# Reshaping an antibody against a DUF2314 domain

The target is a DUF2314 domain-containing protein from Candidatus Magasanikbacteria, and the sequence shown may be just one domain of it. Its site spans several strands and neighboring loops, mixing charged and hydrophobic side chains.

Target sequence: MSIPSFQNDHFELNDGEAIHQESPTTFYMPPIEARKNLKAGDLVKLIFRMKEKSSDEISVERMWVIVDRKEGEEYVGKLDNDPVGDVYLKAGDEVRFEPRHVIQIDKK

Starting antibody Fv: VH: EVQLVQSGAEVKKPGESLKISCKGSGYDFEDHYISWVRQMPGKGLEWMGFIYPFGSKANYAPSFQGQVTISADKSISTAYLQWSSLKASDTAMYYCARLNYGPRIKGLDSWGQGTLVTVSS VL: DIQMTQSPSSLSASVGDRVTITCRASQSISSYLAWYQQKPGKAPKLLIYAASSLQSGVPSRFSGSGSGTDFTLTISSLQPEDFATYYCQQNNGRPYTFGQGTKVEIK

This is the structural model for those sequences.
Amino acid sequence: MSIPSFQNDHFELNDGEAIHQESPTTFYMPPIEARKNLKAGDLVKLIFRMKEKSSDEISVERMWVIVDRKEGEEYVGKLDNDPVGDVYLKAGDEVRFEPRHVIQIDKK
Amino acid sequence: EVQLVQSGAEVKKPGESLKISCKGSGYDFEDHYISWVRQMPGKGLEWMGFIYPFGSKANYAPSFQGQVTISADKSISTAYLQWSSLKASDTAMYYCARLNYGPRIKGLDSWGQGTLVTVSS
Amino acid sequence: DIQMTQSPSSLSASVGDRVTITCRASQSISSYLAWYQQKPGKAPKLLIYAASSLQSGVPSRFSGSGSGTDFTLTISSLQPEDFATYYCQQNNGRPYTFGQGTKVEIK
């Protein structure tokens, strides 16, 4: 429905564009045109910040998402792999994101 | 070239602690999972668990949960396997291996040379 | 946990033979299966991933097939350097369990 938030979803996505602006020589971003033109079946890497089930800790992981579709300026995809942390997210869960969240694209 | 270089063989007594290391090079260390695999003398391979160094979170096979600690120091591209109190049954070869999740999981595509741990009284 | 059972546990074969090793999962693992080769005193080496994809640098005489619960590693014409122990491993769900191994020996 909307971009994930801690309040609603127990996780959020880091803004990759903001991180790149802060650390341009150590944090790579794909070109904006590539990030805006993803299609179903494309694979993207996002940064997940996730509340742990049994502690106050935040698990931070870079994970792949398989794009299902674009809805307006947002994408909907499915998480490709299980998180390592003790969190609610699991492979197959739906994830909404924007081009600014995409830190890597797997191109065939 | 992707390389995983492990610390040298260890001879220990029961009850002693031990921390062995696995240093990765030739790839973005923090962006790849490191698994630990045990092979007891004359036996097969056992997956112990893994860590994602970026977030420093580990996951363990049930039989190893609470028995070992997996950790990483991404600033020196190194993963660790650690025992607080060794048992004779911990005698084995221990491998680290990079798990390539990629866009599609590709298994353990690069392995360290192994660290032989011998625990005897 | 997903249990992986290999057959046979060992076999003897001659150079040039076609060798088939099977691996059965206790539940569906889709195509998330890898095959490894291990020679004595050496670390394992990835041969096949995703059930049938050949790892870079691995000779084409190695092939993998299967999905769901039943998987096969085939060596089409056994070479002297192929005498080793072979392991399957499922990558579908943690813990990522290995099969018990299949030792391929010189006849």

Residues are numbered sequentially along each chain, not by an antibody convention. All structures and binding effects here come from computation, not measurement.

At the start, heavy-chain Asp31 forms salt bridges with target Lys45 and Arg62. Heavy-chain Tyr33 and Phe50 rest on target Val84, heavy-chain Tyr52 and Phe54 lie against target Glu61 and Arg62, and light-chain Arg94 hydrogen-bonds to the backbone of target Pro83. Each candidate is built on and compared with the template, the best design so far.

## Heavy-chain Arg101

Does arginine in place of heavy-chain Tyr101 improve recognition of the target?

No, predicted recognition worsens, and the template stays. In CDR-H3, the tyrosine lies against target Asn81, whereas arginine forms a salt bridge with target Glu61. Heavy-chain Lys57 also leaves target Ser59. The new charge pair apparently does not repay the lost packing here.

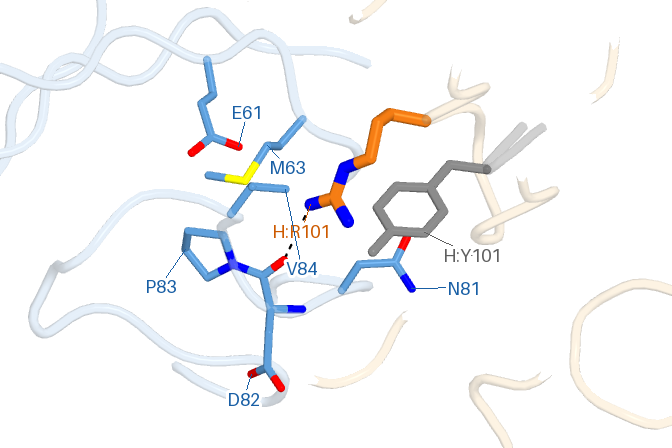
Arginine in place of heavy-chain Tyr101 near target Glu61 and Asn81, with the old side chain gray, the new one orange and target residues blue. Here and below, any dashes link polar atoms that lie close in one sampled model; only those that persist from model to model count as bonds in the text.

## Heavy-chain Glu52, Gln59 and Val103

Glutamate in place of heavy-chain Tyr52, glutamine in place of Asn59 and valine in place of Pro103: keep or toss?

Toss; predicted binding is far worse, with no reliable pose. In the template, Tyr52 packs against target Glu61 and Arg62 and hydrogen-bonds to the latter, Asn59 grazes target Val84, and Pro103 meets target Leu43 and Asp106. Glutamate could be repelled by Glu61, but the replacements cannot be judged separately.

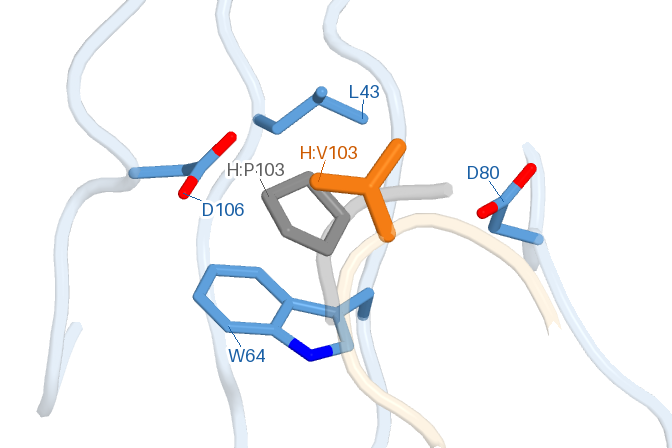
Valine in place of heavy-chain Pro103, with target Leu43, Trp64, Asp80 and Asp106.

## Heavy-chain Ser50, Arg101 and Asp103

Is a candidate with serine in place of heavy-chain Phe50, arginine in place of Tyr101 and aspartate in place of Pro103 a stronger binder?

No, it is predicted to be far weaker, and its placement is uncertain. The rings that meet target Val84, Asn81 and Leu43 all go at once. Aspartate might also sit poorly beside target Asp106, though no single cause is established.

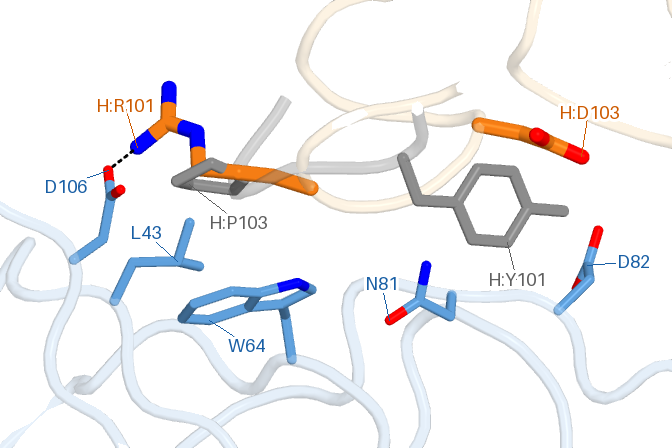
Arginine in place of heavy-chain Tyr101 and aspartate in place of Pro103, with target Leu43, Asn81 and Asp106.

## Heavy-chain Leu31

Is leucine in place of heavy-chain Asp31 better, worse or a tie?

Far worse, by prediction, and no dependable pose emerges. This CDR-H1 aspartate pairs with target Lys45 and Arg62. Leucine is similar in size but uncharged, which suggests that those salt bridges help anchor the antibody.

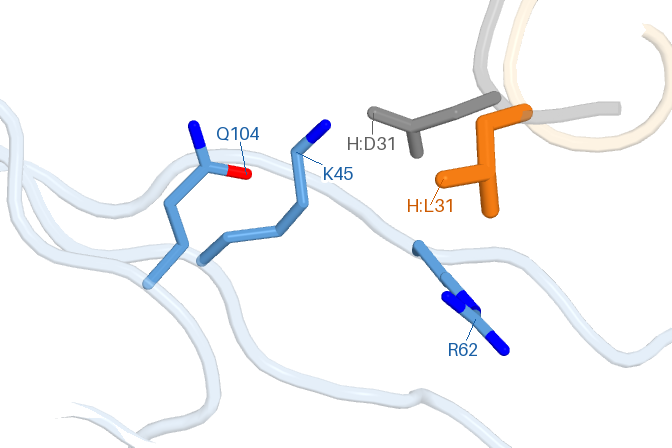
Leucine in place of heavy-chain Asp31, with target Lys45, Arg62 and Gln104.

## Heavy-chain Leu50

Does leucine in place of heavy-chain Phe50 help or hurt?

Neither; predicted binding is about the same, so the template keeps phenylalanine. Both side chains pack against target Val84. A bulky hydrophobic group seems sufficient here, aromatic or not.

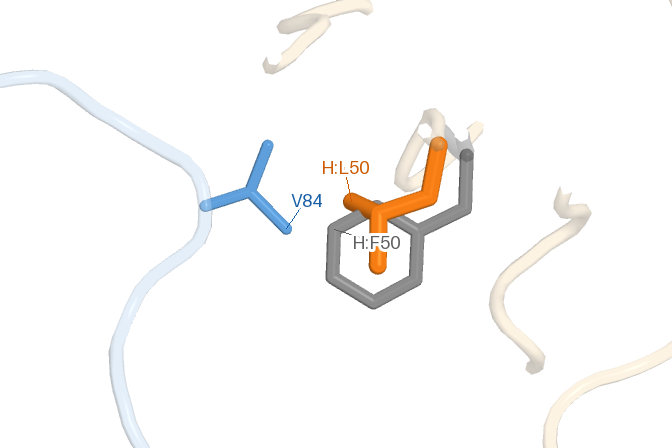
Leucine in place of heavy-chain Phe50, beside target Val84.

## Heavy-chain Thr58

Does threonine in place of heavy-chain Ala58 improve recognition?

No, computed recognition worsens, and the pose is uncertain. This CDR-H2 alanine only brushes target Val84, so the contacts offer little explanation. The template stays.

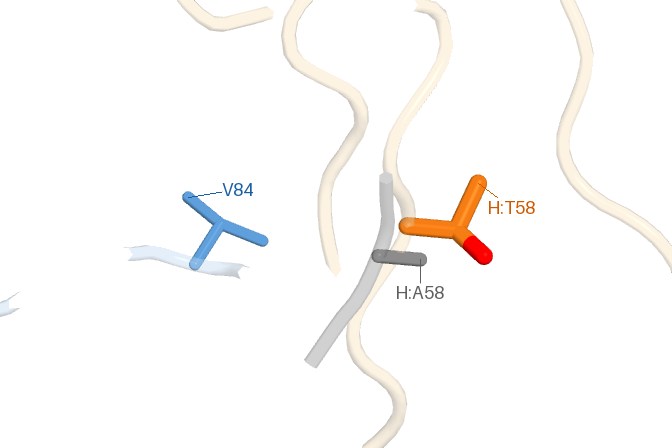
Threonine in place of heavy-chain Ala58, near target Val84.

## Heavy-chain Phe58

Phenylalanine in place of heavy-chain Ala58: keep or toss?

Toss; predicted binding worsens. Despite its size, the ring merely grazes target Val84, as alanine does. Extra bulk adds no real packing and may disturb the surrounding antibody structure.

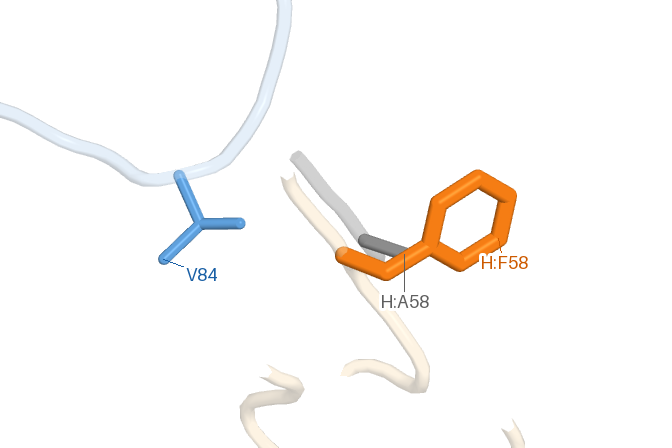
Phenylalanine in place of heavy-chain Ala58, near target Val84.

## Heavy-chain Phe33, Ser55 and Arg101

Do phenylalanine in place of heavy-chain Tyr33, serine in place of Gly55 and arginine in place of Tyr101 make a stronger binder?

Yes, far stronger by prediction, and all three enter the template. Phe33 keeps the packing on target Val84, while Ser55 brushes target Glu61 as well as Val60. Arg101 trades packing on target Asn81 for a salt bridge with Glu61, packing on Met63 and a hydrogen bond to the Asp82 backbone. Heavy-chain Arg104 gains a salt bridge with target Asp106, although heavy-chain Lys57 leaves target Ser59.

Arg101 alone fares worse, so its setting seems to matter. Removing the hydroxyl at position 33 may let it settle more fully, but the contributions are not separated.

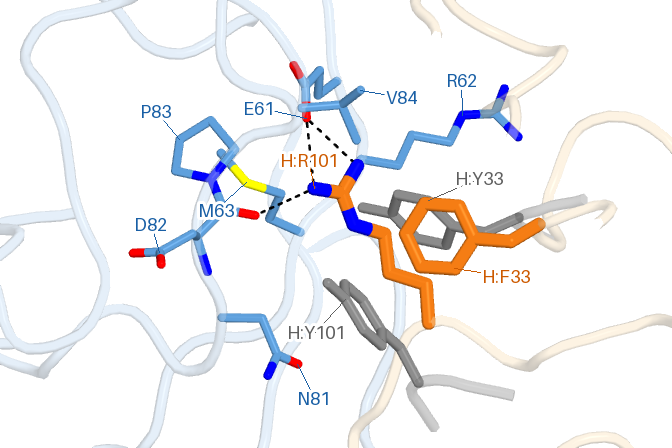
Arginine in place of heavy-chain Tyr101 and phenylalanine in place of Tyr33, with target Glu61, Met63, Asp82 and Val84.

## Heavy-chain Tyr31 and Ile103, light-chain Tyr94

Are tyrosine in place of heavy-chain Asp31, isoleucine in place of heavy-chain Pro103 and tyrosine in place of light-chain Arg94 together better, worse or a tie?

Far worse in the prediction, with no trustworthy pose, so none is kept. In the template, these positions respectively pair with target Lys45, pack on Leu43, Trp64 and Asp106, and hydrogen-bond to the Pro83 backbone. The result fits the earlier cost of losing Asp31, but any of them could contribute.

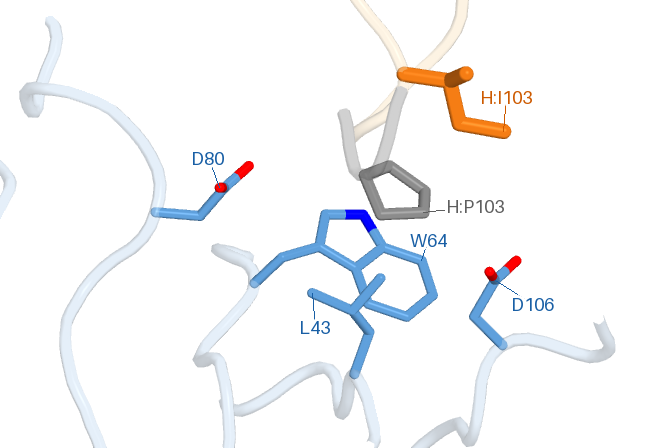
Isoleucine in place of heavy-chain Pro103, laid onto the template's pose, with target Leu43, Trp64, Asp80 and Asp106.

## Heavy-chain Ser50

Does serine in place of heavy-chain Phe50 help or hurt?

It hurts predicted binding greatly and is dropped. Serine makes no lasting contact where phenylalanine covers target Val84. Heavy-chain Lys57 also leaves Val84, heavy-chain Phe54 leaves target Glu61, and heavy-chain Arg104 loses its salt bridge with target Asp106. Since leucine is tolerated, hydrophobic bulk is the likely requirement.

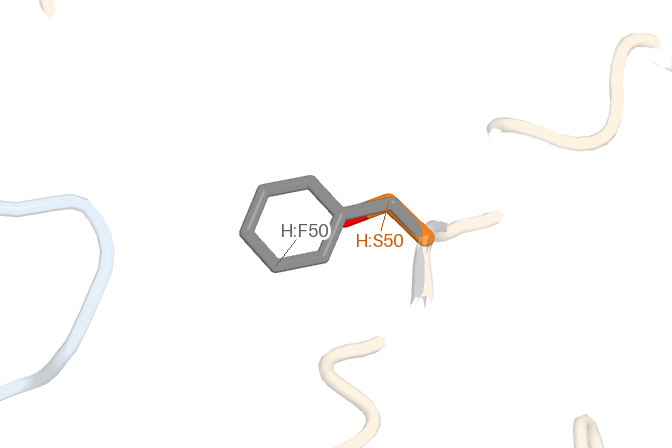
Serine in place of heavy-chain Phe50, with the template laid onto the new pose and no target residue close enough to draw.

## Heavy-chain Tyr33 and Pro55, light-chain Tyr94

Do tyrosine in place of heavy-chain Phe33, proline in place of heavy-chain Ser55 and tyrosine in place of light-chain Arg94 improve recognition?

No, predicted recognition is far worse, and the template stands. Tyr33 stays on target Val84 and adds a hydrogen bond to Glu61, while Pro55 packs against target Val60. However, Tyr94 loses the bond to the target Pro83 backbone, heavy-chain Tyr52 loses its bond to the target Arg62 backbone, and heavy-chain Phe54 leaves target Val60 and Glu61. These losses seem to outweigh the gains, though blame cannot be assigned to one replacement.

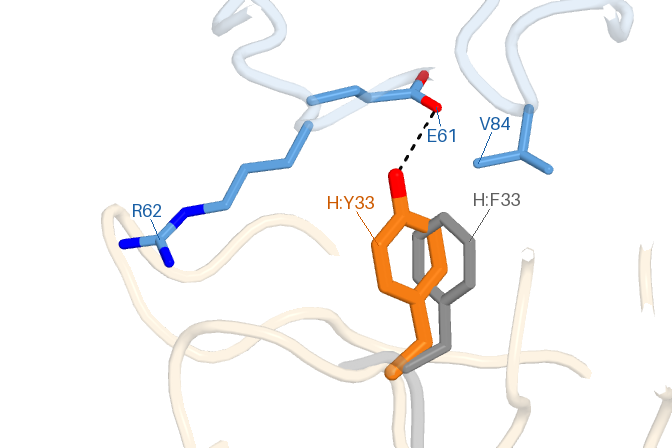
Tyrosine in place of heavy-chain Phe33, with the template laid onto the new pose, near target Glu61, Arg62 and Val84.

## Heavy-chain Tyr32

Tyrosine in place of heavy-chain His32: keep or toss?

Keep; predicted binding improves, and Tyr32 joins the template. Neither side chain touches the target consistently, so the contacts do not explain the gain. Tyrosine may support the shape of CDR-H1.

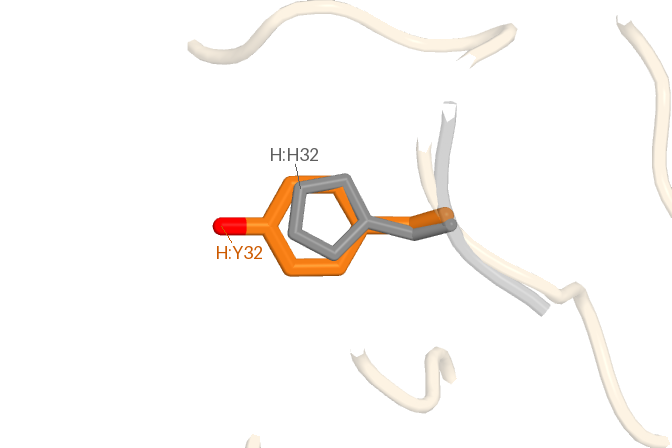
Tyrosine in place of heavy-chain His32, with no target residue close enough to draw.

## Light-chain Leu94

Does leucine in place of light-chain Arg94 make a stronger binder?

No, a far weaker one by prediction, so arginine stays. Leucine's side chain cannot supply this CDR-L3 hydrogen bond to the target Pro83 backbone. Heavy-chain Arg101 also loses target Glu61 and Met63, and heavy-chain Lys57 leaves target Val84, despite a new backbone bond from heavy-chain Arg104 to target Asp80. Arg94 may therefore steady the wider interface.

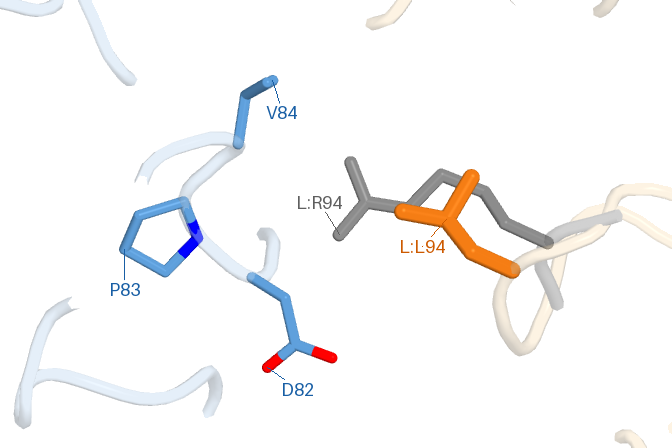
Leucine in place of light-chain Arg94, with target Asp82, Pro83 and Val84.

## Heavy-chain Tyr33, Met55 and Gln57

Are tyrosine in place of heavy-chain Phe33, methionine in place of Ser55 and glutamine in place of Lys57 together better, worse or a tie?

Far worse, as modelled, and none is kept. Tyr33 again hydrogen-bonds to target Glu61, and Met55 packs on target Val60. Gln57 exchanges lysine's salt bridges with target Glu52 and Glu57, and its packing on Val84, for a hydrogen bond to Ser59. CDR-H3 gains contacts with target Asp80 and Asn81, but heavy-chain Phe54 leaves target Glu61 and light-chain Arg94 releases target Pro83. The lost charge is a plausible cause, though it is not isolated.

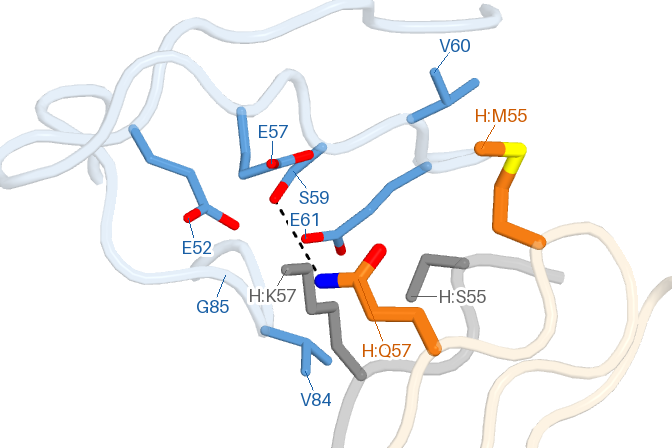
Glutamine in place of heavy-chain Lys57 and methionine in place of Ser55, with target Glu52, Glu57, Ser59 and Val60.

## Heavy-chain Gln28, Leu50 and Ser104

Do glutamine in place of heavy-chain Asp28, leucine in place of Phe50 and serine in place of Arg104 help or hurt?

They hurt predicted binding, and the template stays. Leu50 still covers target Val84, but Asp28's salt bridge with target Arg62 and Arg104's with target Asp106 disappear. Heavy-chain Asp31 also loses target Lys45, and the heavy-chain Arg101 backbone loses target Asn81. Leu50 alone ties in the earlier template, so the missing charges are the likelier cause.

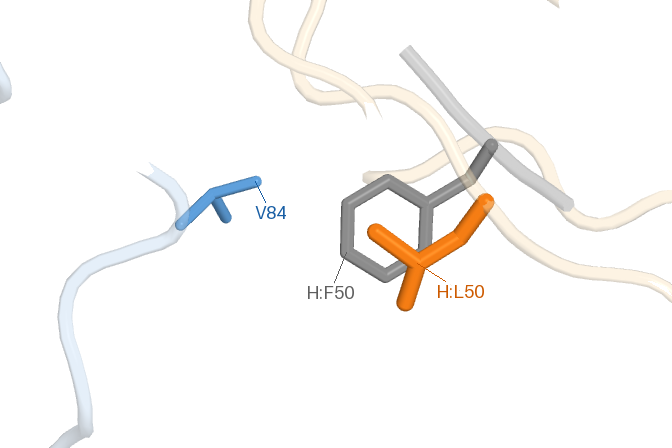
Leucine in place of heavy-chain Phe50, beside target Val84.

## Heavy-chain Asp58

Does aspartate in place of heavy-chain Ala58 improve recognition?

No, predicted recognition is far worse, and alanine stays. Both residues only skim target Val84, and heavy-chain Arg104 even gains a backbone bond to target Asp80, so the contacts leave the drop unexplained. With threonine and phenylalanine also faring worse, this position may need a small side chain.

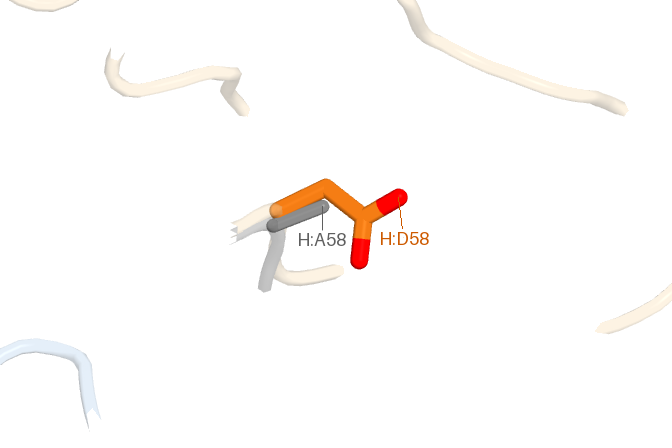
Aspartate in place of heavy-chain Ala58, with no target residue close enough to draw.

## Heavy-chain Asn102

Asparagine in place of heavy-chain Gly102: keep or toss?

Keep; predicted binding improves, and Asn102 enters the template. Glycine offers a backbone hydrogen bond to target Trp64, whereas asparagine packs against that ring and hydrogen-bonds to target Asp106. Heavy-chain Pro103 shifts from Asp106 to target Asp80, and heavy-chain Arg101 and Arg104 gain bonds to the backbones of target Arg62 and Gly41, respectively. A compact polar side chain appears to seat CDR-H3 more snugly.

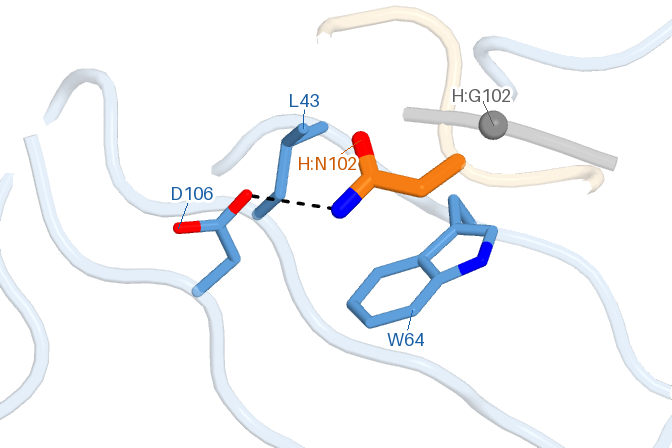
Asparagine in place of heavy-chain Gly102, with target Leu43, Trp64 and Asp106.

## Heavy-chain Ala101

Does alanine in place of heavy-chain Arg101 make a stronger binder?

No, predicted binding is weaker, so arginine stays. Alanine retains only the backbone bond to target Asn81, giving up the salt bridge with Glu61, the packing on Met63 and the bonds to the Arg62 and Asp82 backbones. In this setting, arginine's reach and charge appear useful.

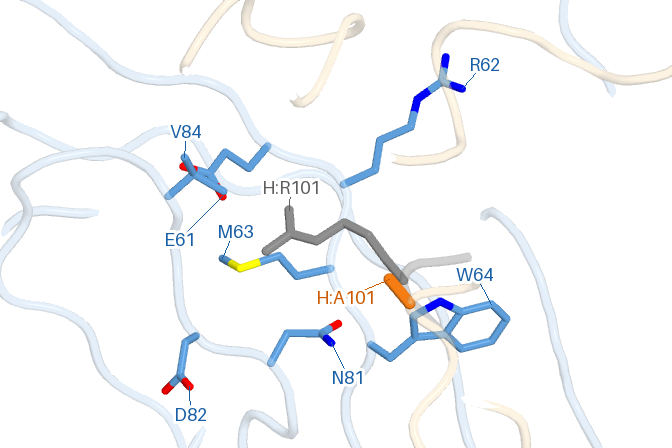
Alanine in place of heavy-chain Arg101, with target Glu61, Arg62, Met63, Asn81 and Asp82.

## What this target wants

The best design carries heavy-chain Tyr32, Phe33, Ser55, Arg101 and Asn102. It is predicted to bind far better than the start, with a confidently modelled interface.

Final sequence: VH: EVQLVQSGAEVKKPGESLKISCKGSGYDFEDYFISWVRQMPGKGLEWMGFIYPFSSKANYAPSFQGQVTISADKSISTAYLQWSSLKASDTAMYYCARLNRNPRIKGLDSWGQGTLVTVSS VL: DIQMTQSPSSLSASVGDRVTITCRASQSISSYLAWYQQKPGKAPKLLIYAASSLQSGVPSRFSGSGSGTDFTLTISSLQPEDFATYYCQQNNGRPYTFGQGTKVEIK

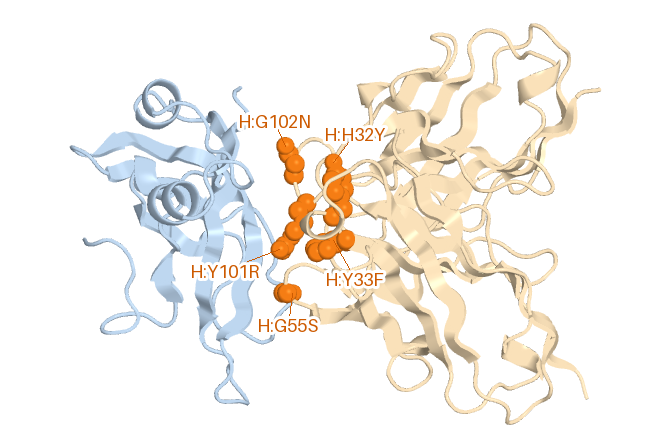
The whole final complex, with the target pale blue, the binder pale orange and side chains that differ from the start as orange spheres.

The predictions favor matched charges around hydrophobic packing. On the heavy chain, Asp31 faces target Lys45 and Arg62, with Asp28 also pairing with Arg62, while Lys57, Arg101 and Arg104 meet target Glu52, Glu61 and Asp106, respectively. Of these, only positions 31 and 101 are tested singly, and Arg101 pays off only in designs that also carry Phe33 and Ser55.

Target Val84 is best covered by bulky hydrophobic side chains, here heavy-chain Phe33, Phe50 and Tyr52, with heavy-chain Phe54 lying along target Val60 to Arg62. Heavy-chain Asn102 and Pro103 suit the surface around target Trp64, light-chain Arg94 holds the backbone of target Asp82 and Pro83, and heavy-chain Tyr32 appears to help indirectly.

The predictions disfavor removing the charge at heavy-chain 31, putting a small polar residue at heavy-chain 50, enlarging heavy-chain Ala58 or making light-chain 94 hydrophobic.